Editing a minibinder against a DUF2914 domain

The target is a DUF2914 domain-containing protein from Terrabacteria group bacterium ANGP1: MAKRFDRSLMAGLVLGALIAASSAPPAVARELPLILITLTSPVSRGHDARVAVRTAPGTQCMLLFHYQAGATAKNLAMPKRADDKGRVSWRWRVDPHAVPGSWPIVVHCTDEFKGSVEQRRLEMPFVVR

The starting binder is a 63-residue minibinder: DLLSKFSEEELPYLRDEFRKMRIMIRSENKELKKQGKDNLITDEETKEMFQNLIEQKLEEKQQ

Computed backbone of the complex, before any changes:
């Protein structure tokens, strides 16, 4: 080994180590499905609303609804696990004190498979009257 | 204590649900901050969400 091993081979070893490390299975870019099925919008205050989505079976989800009641910002959150067909739905009565308007409603789902956390977020305008 | 009403077999499942709720709440707050919004989900709201989940699970047990 007559060449400048400690300089050139250190760079080559770093490249070789990176190539070997790069051949380790990368985290596969997963696309956890999240498809809107039903959204009750527009809805009157004090009336029932419903959101239904489809995702992967058994996936933990949460409905988040960010709105105003008077001058107070409110965050409604309802966790629920999708069934064995990947379906999950929520039904609730819209706060009768909610300020009418278009407010964000969010469905957030997360799944964990052996060393990989997958998340999807679906945000939609939700019209309260 | 409402947690004492759950069996040793049930508690790991409930703890996993709490962990996933925290992940989702943290992710939502990061998104809200990225959007420049100041209406983050507070620690008090988070505690209320956990209490509601526990109460929901207890109702499901009684049915």
């Amino acid at each position: 080994m007559a060449k400048r091993f400690d300089r050139s081979l250190m760079a080559g070893l770093v490249l070789g180590a990176l190539i070997a490390a790069s051949s380790a299975p990368p985290a596969v870019a997963r696309e956890l499905p999240l498809i809107l099925i039903t959204l009750t919008s527009p809805v009157s205050r004090g009336h029932d609303a419903r959101v239904a989505v489809r995702t992967a079976p058994g996936t933990q989800c949460m409905l988040l609804f960010h709105y105003q009641a008077g001058a107070t910002a409110k965050n409604l959150a309802m966790p629920k696990r999708a069934d064995d067909k990947g379906r999950v739905s929520w039904r609730w009565r819209v706060d009768p004190h909610a300020v009418p308007g278009s407010w964000p409603i969010v469905v957030h789902c997360t799944d964990e498979f052996k060393g990989s956390v997958e998340q999807r977020r679906l945000e939609m305008p939700f019209v309260v009257r | 204590d409402l947690l004492s009403k759950f069996s040793e077999e049930e508690l790991p499942y409930l703890r996993d649900e709490f962990r996933k709720m925290r992940i989702m709440i943290r992710s939502e707050n990061k998104e809200l901050k990225k959007q420049g919004k100041d209406n983050l989900i507070t620690d008090e709201e988070t505690k209320e969400m956990f209490q509601n989940l526990i109460e929901q699970k207890l109702e499901e047990k009684q049915q």

The site centres on target strands bearing Q60, M62, L64, H108, T110 and R121, flanked by H66 and a stretch from A73 to R81. The binder presents helix 1, a loop and helix 2. All structures and outcomes here come from computation, and none from experiment.

Each variant is compared with the working design, the best so far. Edited residues belong to the binder, and the residues they touch belong to the target.

Variant 1. In helix 1, M24 packs against C61, M62 and H108 through T110, while E28 touches L64 and V106, hydrogen-bonds to H66 and forms a salt bridge with R121. Do M24L and E28W give the target a stronger partner? Prediction: no, a weaker one. No reliable pose emerges. Losing the charge pair may matter, but either edit could be responsible.

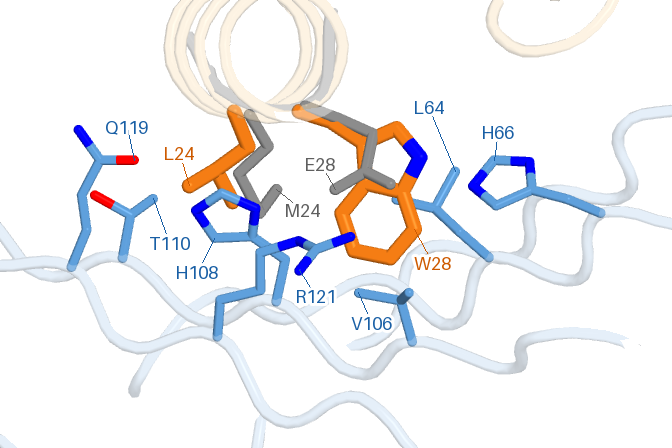
M24L and E28W laid onto the earlier pose near target H66, H108 and R121, with old side chains gray, new ones orange and target residues blue. Each close-up shows one of several predicted models, with close polar atoms joined by dashes; the text follows the consensus of the predictions, so the two can differ.

Variant 2. M24 lies against the strands, and loop residue N39 grazes H66 and N75. Is the variant with M24Y and N39H a poorer binder? Prediction: yes, a poorer one. Its placement is uncertain. A rigid ring may fit badly where methionine bends, though N39H clouds that inference.

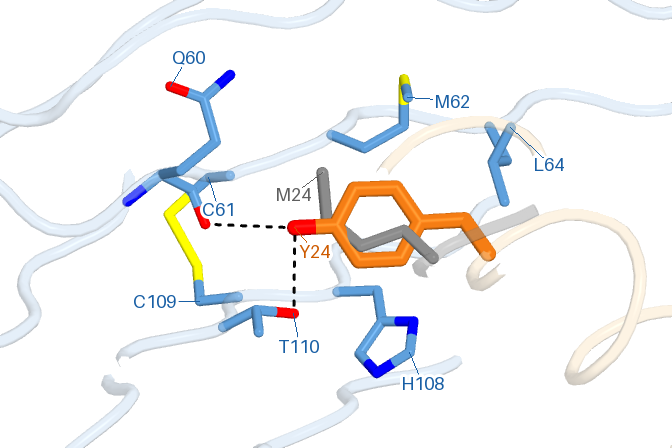
M24Y with target M62, H108 and T110.

Variant 3. In helix 2, M49 rests on A77 and L53 hardly reaches P79. With M49I and L53Y, would binding stay the same? Prediction: no, it would increase greatly. I49 touches A77 and P79, Y53 packs against P79, and binder M24 adds Q60. Aromatic rings pack well on proline, a plausible contribution. Both edits enter the working design.

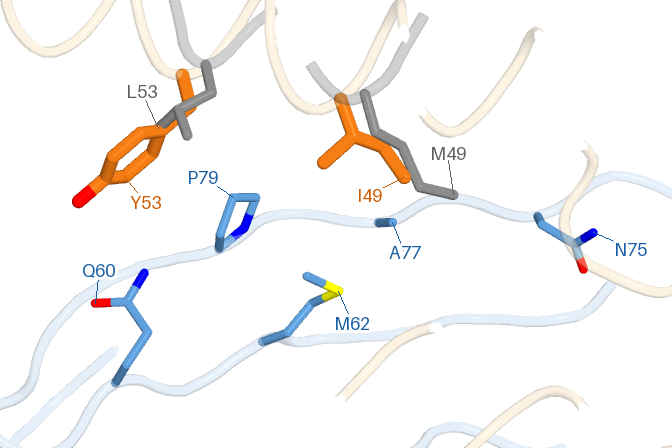
M49I and L53Y with target A77 and P79.

Variant 4. M21 in helix 1 contacts M62 and P79, while L40 in the loop brushes N75. Do M21L and L40V make a stronger partner? Prediction: no, a weaker one. L21 keeps those neighbours and adds Q60, and V40 makes a backbone hydrogen bond to N75. These gains leave the decline unexplained.

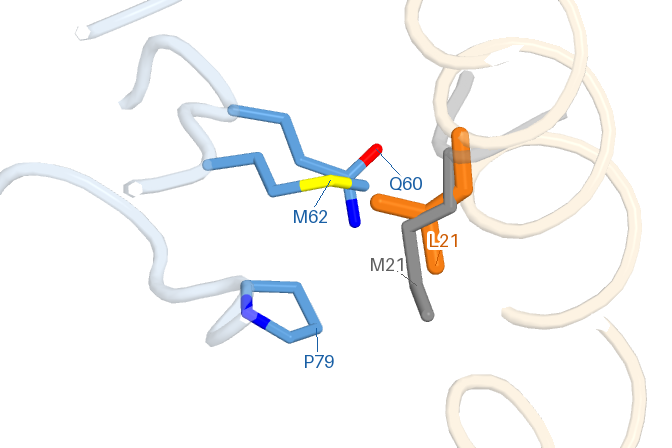
M21L with target Q60, M62 and P79.

Variant 5. Y13 in helix 1 packs against R81 and hydrogen-bonds to it. Is Y13R a poorer binder? Prediction: no, a better one. R13 sits near R81, positive beside positive, although binder K20 loses its own proximity to that charge. The contacts offer no clear reason for the gain. R13 is carried forward.

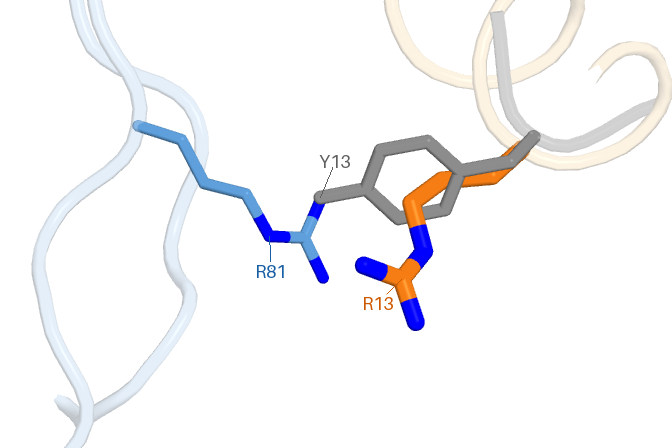
Y13R with target R81.

Variant 6. R19 in helix 1 pairs with E112, and E28 meets L64, H66, V106 and R121. With R19Y and E28D, would binding hold steady? Prediction: no, it would fall sharply. Y19 gives up the salt bridge and only skims V117. The shorter D28 keeps its polar bonds but loses packing on H66 and V106. Either loss could matter.

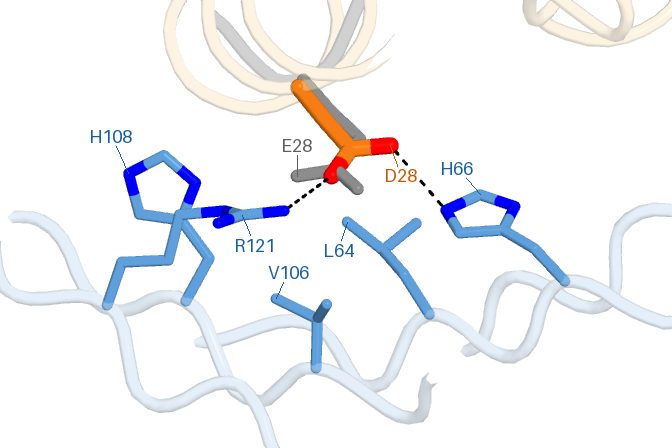
E28D with target L64, H66, V106 and R121.

Variant 7. I49 lies against A77 and P79. Does I49P give the target a stronger partner? Prediction: no, an equivalent one. P49 retains only A77, while binder I41 gains H66 and binder E45 hydrogen-bonds to N75. These may offset the lost packing and proline's usual cost in a helix. The working design keeps I49.

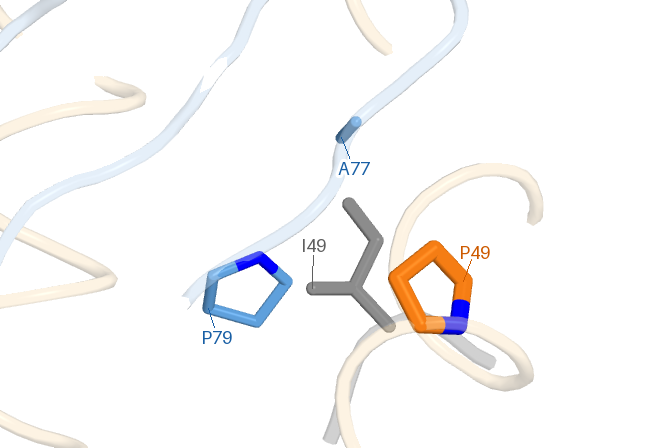
I49P with target A77 and P79.

Variant 8. E28 bonds to H66 and R121, and E31, a helical turn away, packs against R121. Is the variant with E28V and E31S a poorer binder? Prediction: yes, much poorer. It finds no dependable pose. Removing both acids beside the target's arginine is a likely cause, though their shares are unknown.

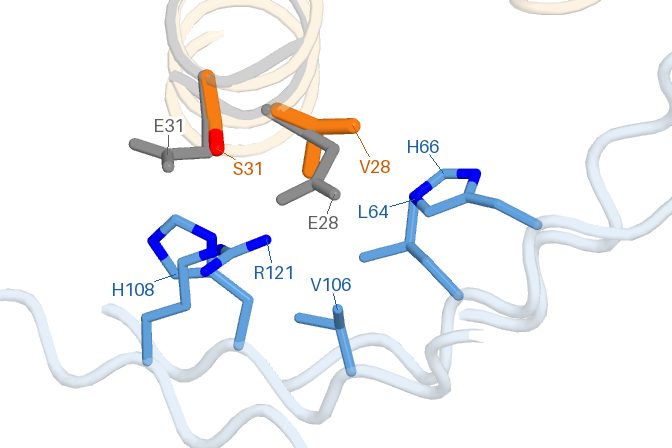
E28V and E31S laid onto the earlier pose near target H66, H108 and R121.

Variant 9. In helix 1, K20 lies along Q60 and T110, and I25 touches M62. With K20T and I25T, would binding be unchanged? Prediction: no, it would drop steeply. Both threonines keep those neighbours, but binder M24 loses C109. Threonine offers less nonpolar surface and suits helices poorly, which may loosen the fit.

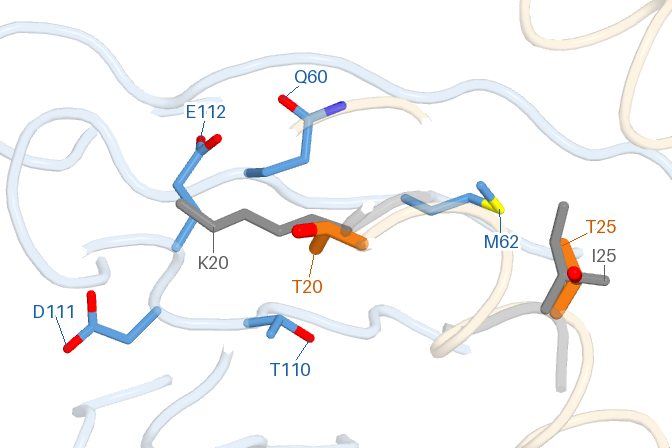
K20T and I25T with target Q60, M62 and T110.

Variant 10. I23 in helix 1 lightly touches V117 and Q119. Does I23V make a stronger partner? Prediction: no, a far weaker one. V23 packs against Q119 but no longer reaches V117. The missing methyl group may matter, yet the contacts hardly explain so large an effect.

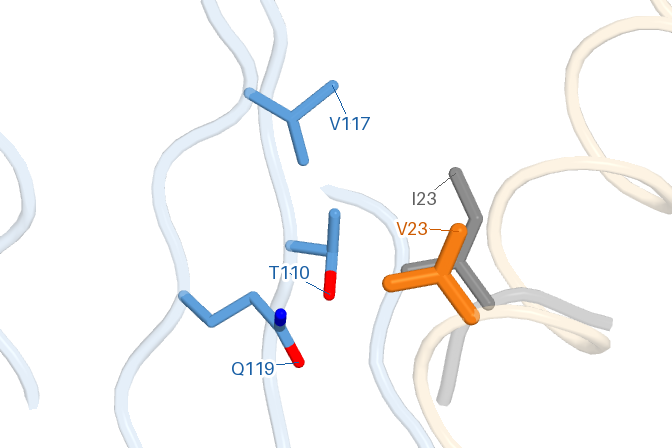
I23V with target V117 and Q119.

Variant 11. Y53 packs against P79. Is Y53L, a return to the starting residue, a poorer binder? Prediction: yes, much poorer. L53 scarcely meets P79, and new packing by binder E17 on R81 and binder I23 on V117 does not compensate. This single edit isolates the value of tyrosine, probably its broad contact with the proline.

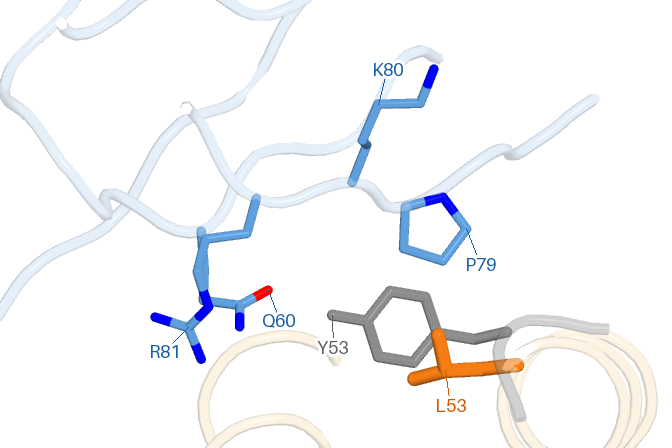
Y53L with target P79 and R81.

Variant 12. M24 spans Q60 through M62 and H108 through T110. If M24E were the only difference, would binding remain the same? Prediction: yes, about the same. E24 loses Q60, M62 and C109 but hydrogen-bonds to T110, including its backbone. Polar bonds apparently substitute for nonpolar packing. The working design keeps M24.

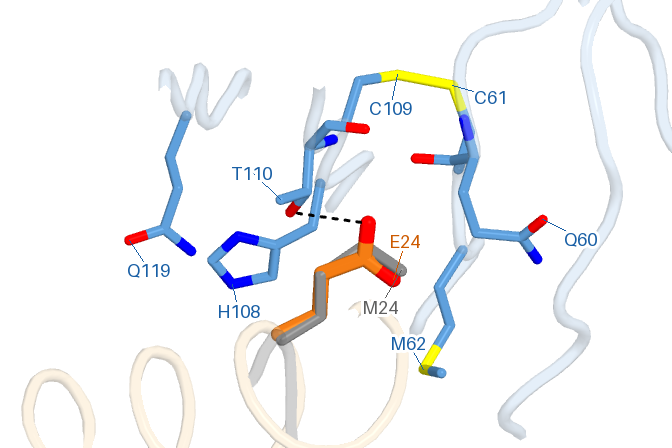
M24E with target M62, H108 and T110.

Variant 13. N39 now touches A73 and hydrogen-bonds to N75, and Y53 rests on P79. Do N39L and Y53I give the target a stronger partner? Prediction: no, a far weaker one. The pose is too uncertain to read. Losing the ring probably contributes, as with Y53L, and leucine also lacks asparagine's bonding amide.

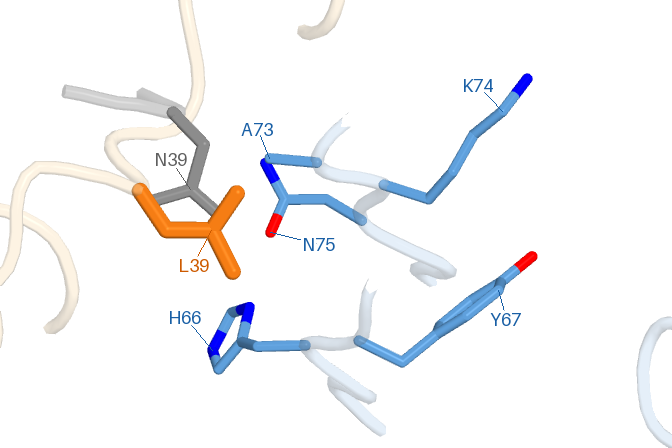
N39L with target A73, K74 and N75.

Variant 14. L32 in helix 1 packs against H66, and N39 bonds to N75. Is the variant with L32N and N39L a poorer binder? Prediction: yes, a poorer one. N32 only grazes H66, and L39 trades A73 and N75 for H66. Binder E28 loses its hold on H66, while binder K37 gains a salt bridge with E123. Disruption around H66 and N75 may outweigh that gain.

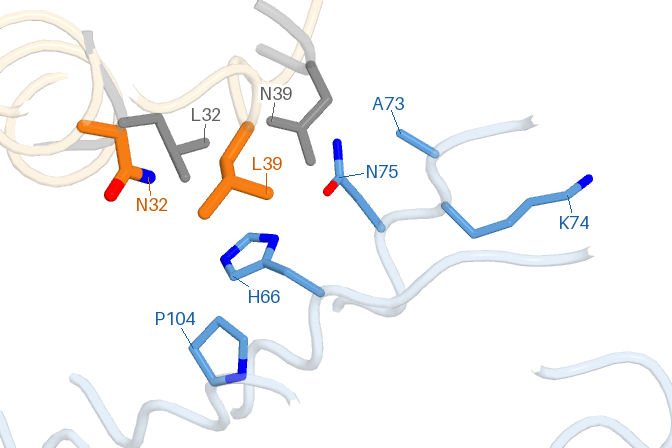
L32N and N39L with target H66, A73 and N75.

Variant 15. P12 in helix 1 has no steady target contact, and loop residue I41 touches N75. With P12E and I41Y, would binding stay the same? Prediction: no, it would increase. E12 also stays clear of the target, while Y41 packs against K74. On the binder, E17 gains a backbone hydrogen bond to Q60, I23 reaches V117 and L40 reaches L64, though some other packing is lost. A ring along lysine's hydrocarbon stem could help, as could removing a helical proline. Both edits are kept.

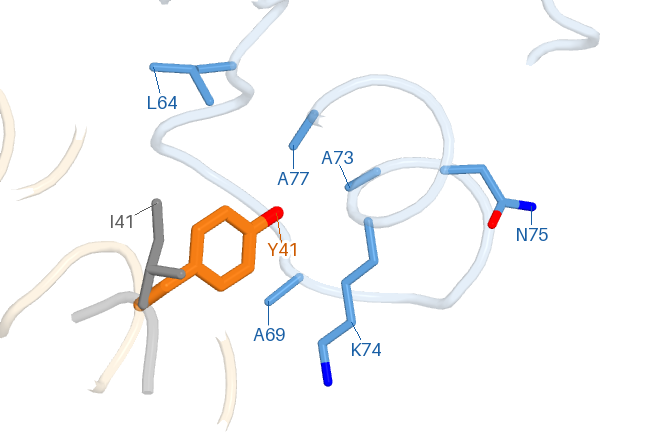
I41Y with target K74, N75 and A77.

Variant 16. I49 now touches K74, A77 and M78, and Y53 covers M78 and P79. Do I49M and Y53F make a stronger partner? Prediction: no, a far weaker one. M49 loses A77. F53 keeps both neighbours, but binder F50 loses P79. The missing hydroxyl or the changed shape at 49 could be the cause.

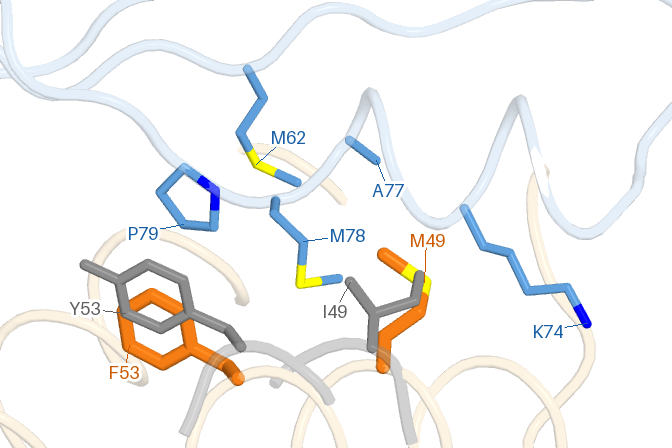
I49M and Y53F with target A77, M78 and P79.

Variant 17. In the loop, L40 contacts L64 and H66, and Y41 contacts K74. Is the variant with L40I and Y41F a poorer binder? Prediction: yes, much poorer. I40 loses L64, while F41 spreads over L64, A73, K74 and A77. Binder E28 loses H108 and binder F50 loses P79, suggesting that the repacked loop disturbs both helices' contacts.

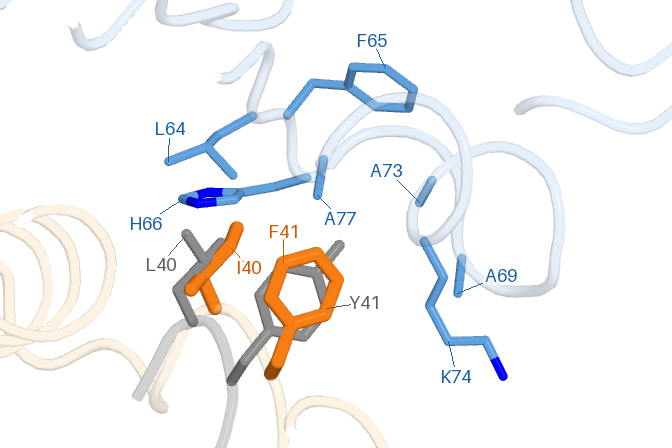
L40I and Y41F with target L64, H66 and K74.

Variant 18. In helix 2, E45 forms a salt bridge with K74, and Q56 brushes M78. With E45D and Q56A, would binding hold steady? Prediction: no, it would fall sharply. D45 keeps the bridge and A56 has no lasting contact. Binder Y41 moves from K74 to L64, and binder F50 loses P79. The shorter acid may shift the helix, but neither edit is isolated.

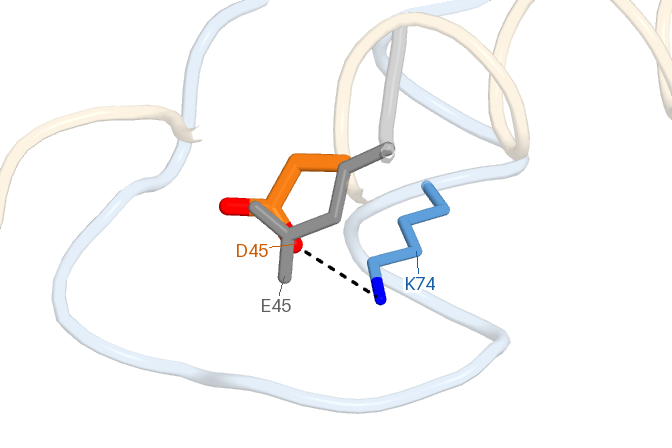
E45D with target K74.

Variant 19. K20 packs against Q60 and T110, and Q56 just reaches M78. Do K20L and Q56E give the target a stronger partner? Prediction: no, a weaker one. L20 turns to V117, and E56 packs against M78. Leucine may be a poor substitute for lysine beside those polar residues, though the new acid could also contribute.

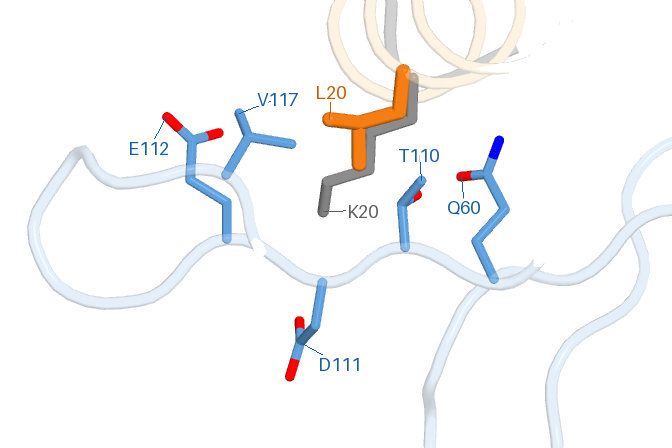
K20L with target Q60, T110 and V117.

The best design overall is variant 15, which carries P12E, Y13R, I41Y, M49I and L53Y and is predicted to bind far better than the start: DLLSKFSEEELERLRDEFRKMRIMIRSENKELKKQGKDNLYTDEETKEIFQNYIEQKLEEKQQ

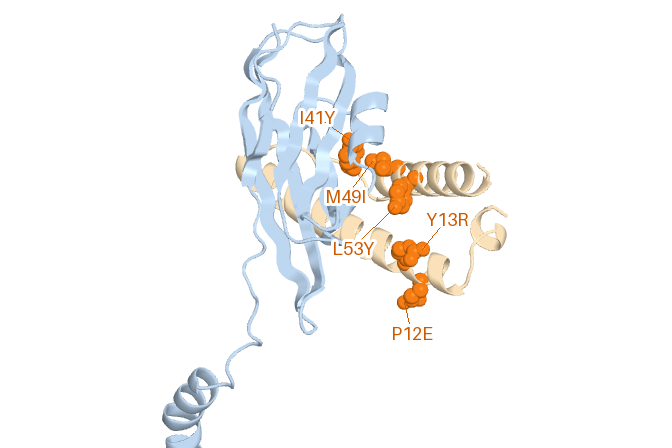
The final complex, with the target pale blue, the binder pale orange and side chains that differ from the start as orange spheres.

What does this target want? The predictions favor a helix lying along its strands and a second helix covering K74 through P79. The clearest single-edit preferences on the binder are tyrosine over leucine at 53, against M78 and P79; isoleucine over valine at 23, beside V117 and Q119; and arginine over tyrosine at 13, for unclear reasons. Binder position 24 accepts methionine or a glutamate that bonds to T110, and position 49 tolerates proline as well as isoleucine.

Evidence from paired edits is less certain. On the binder, it favors long acids at 28 and 45, facing target R121 and K74, and R19 opposite target E112. It also supports the long lysine at 20, nonpolar M21, I25, L32 and L40 over target M62, L64 and H66, polar N39, and a tyrosine at 41 against target K74. The predictions advise against shortening these side chains, removing their charges or placing rings at 24 and 28. They also caution against judging by added contacts alone, since several variants gain neighbours and are still predicted to bind less well.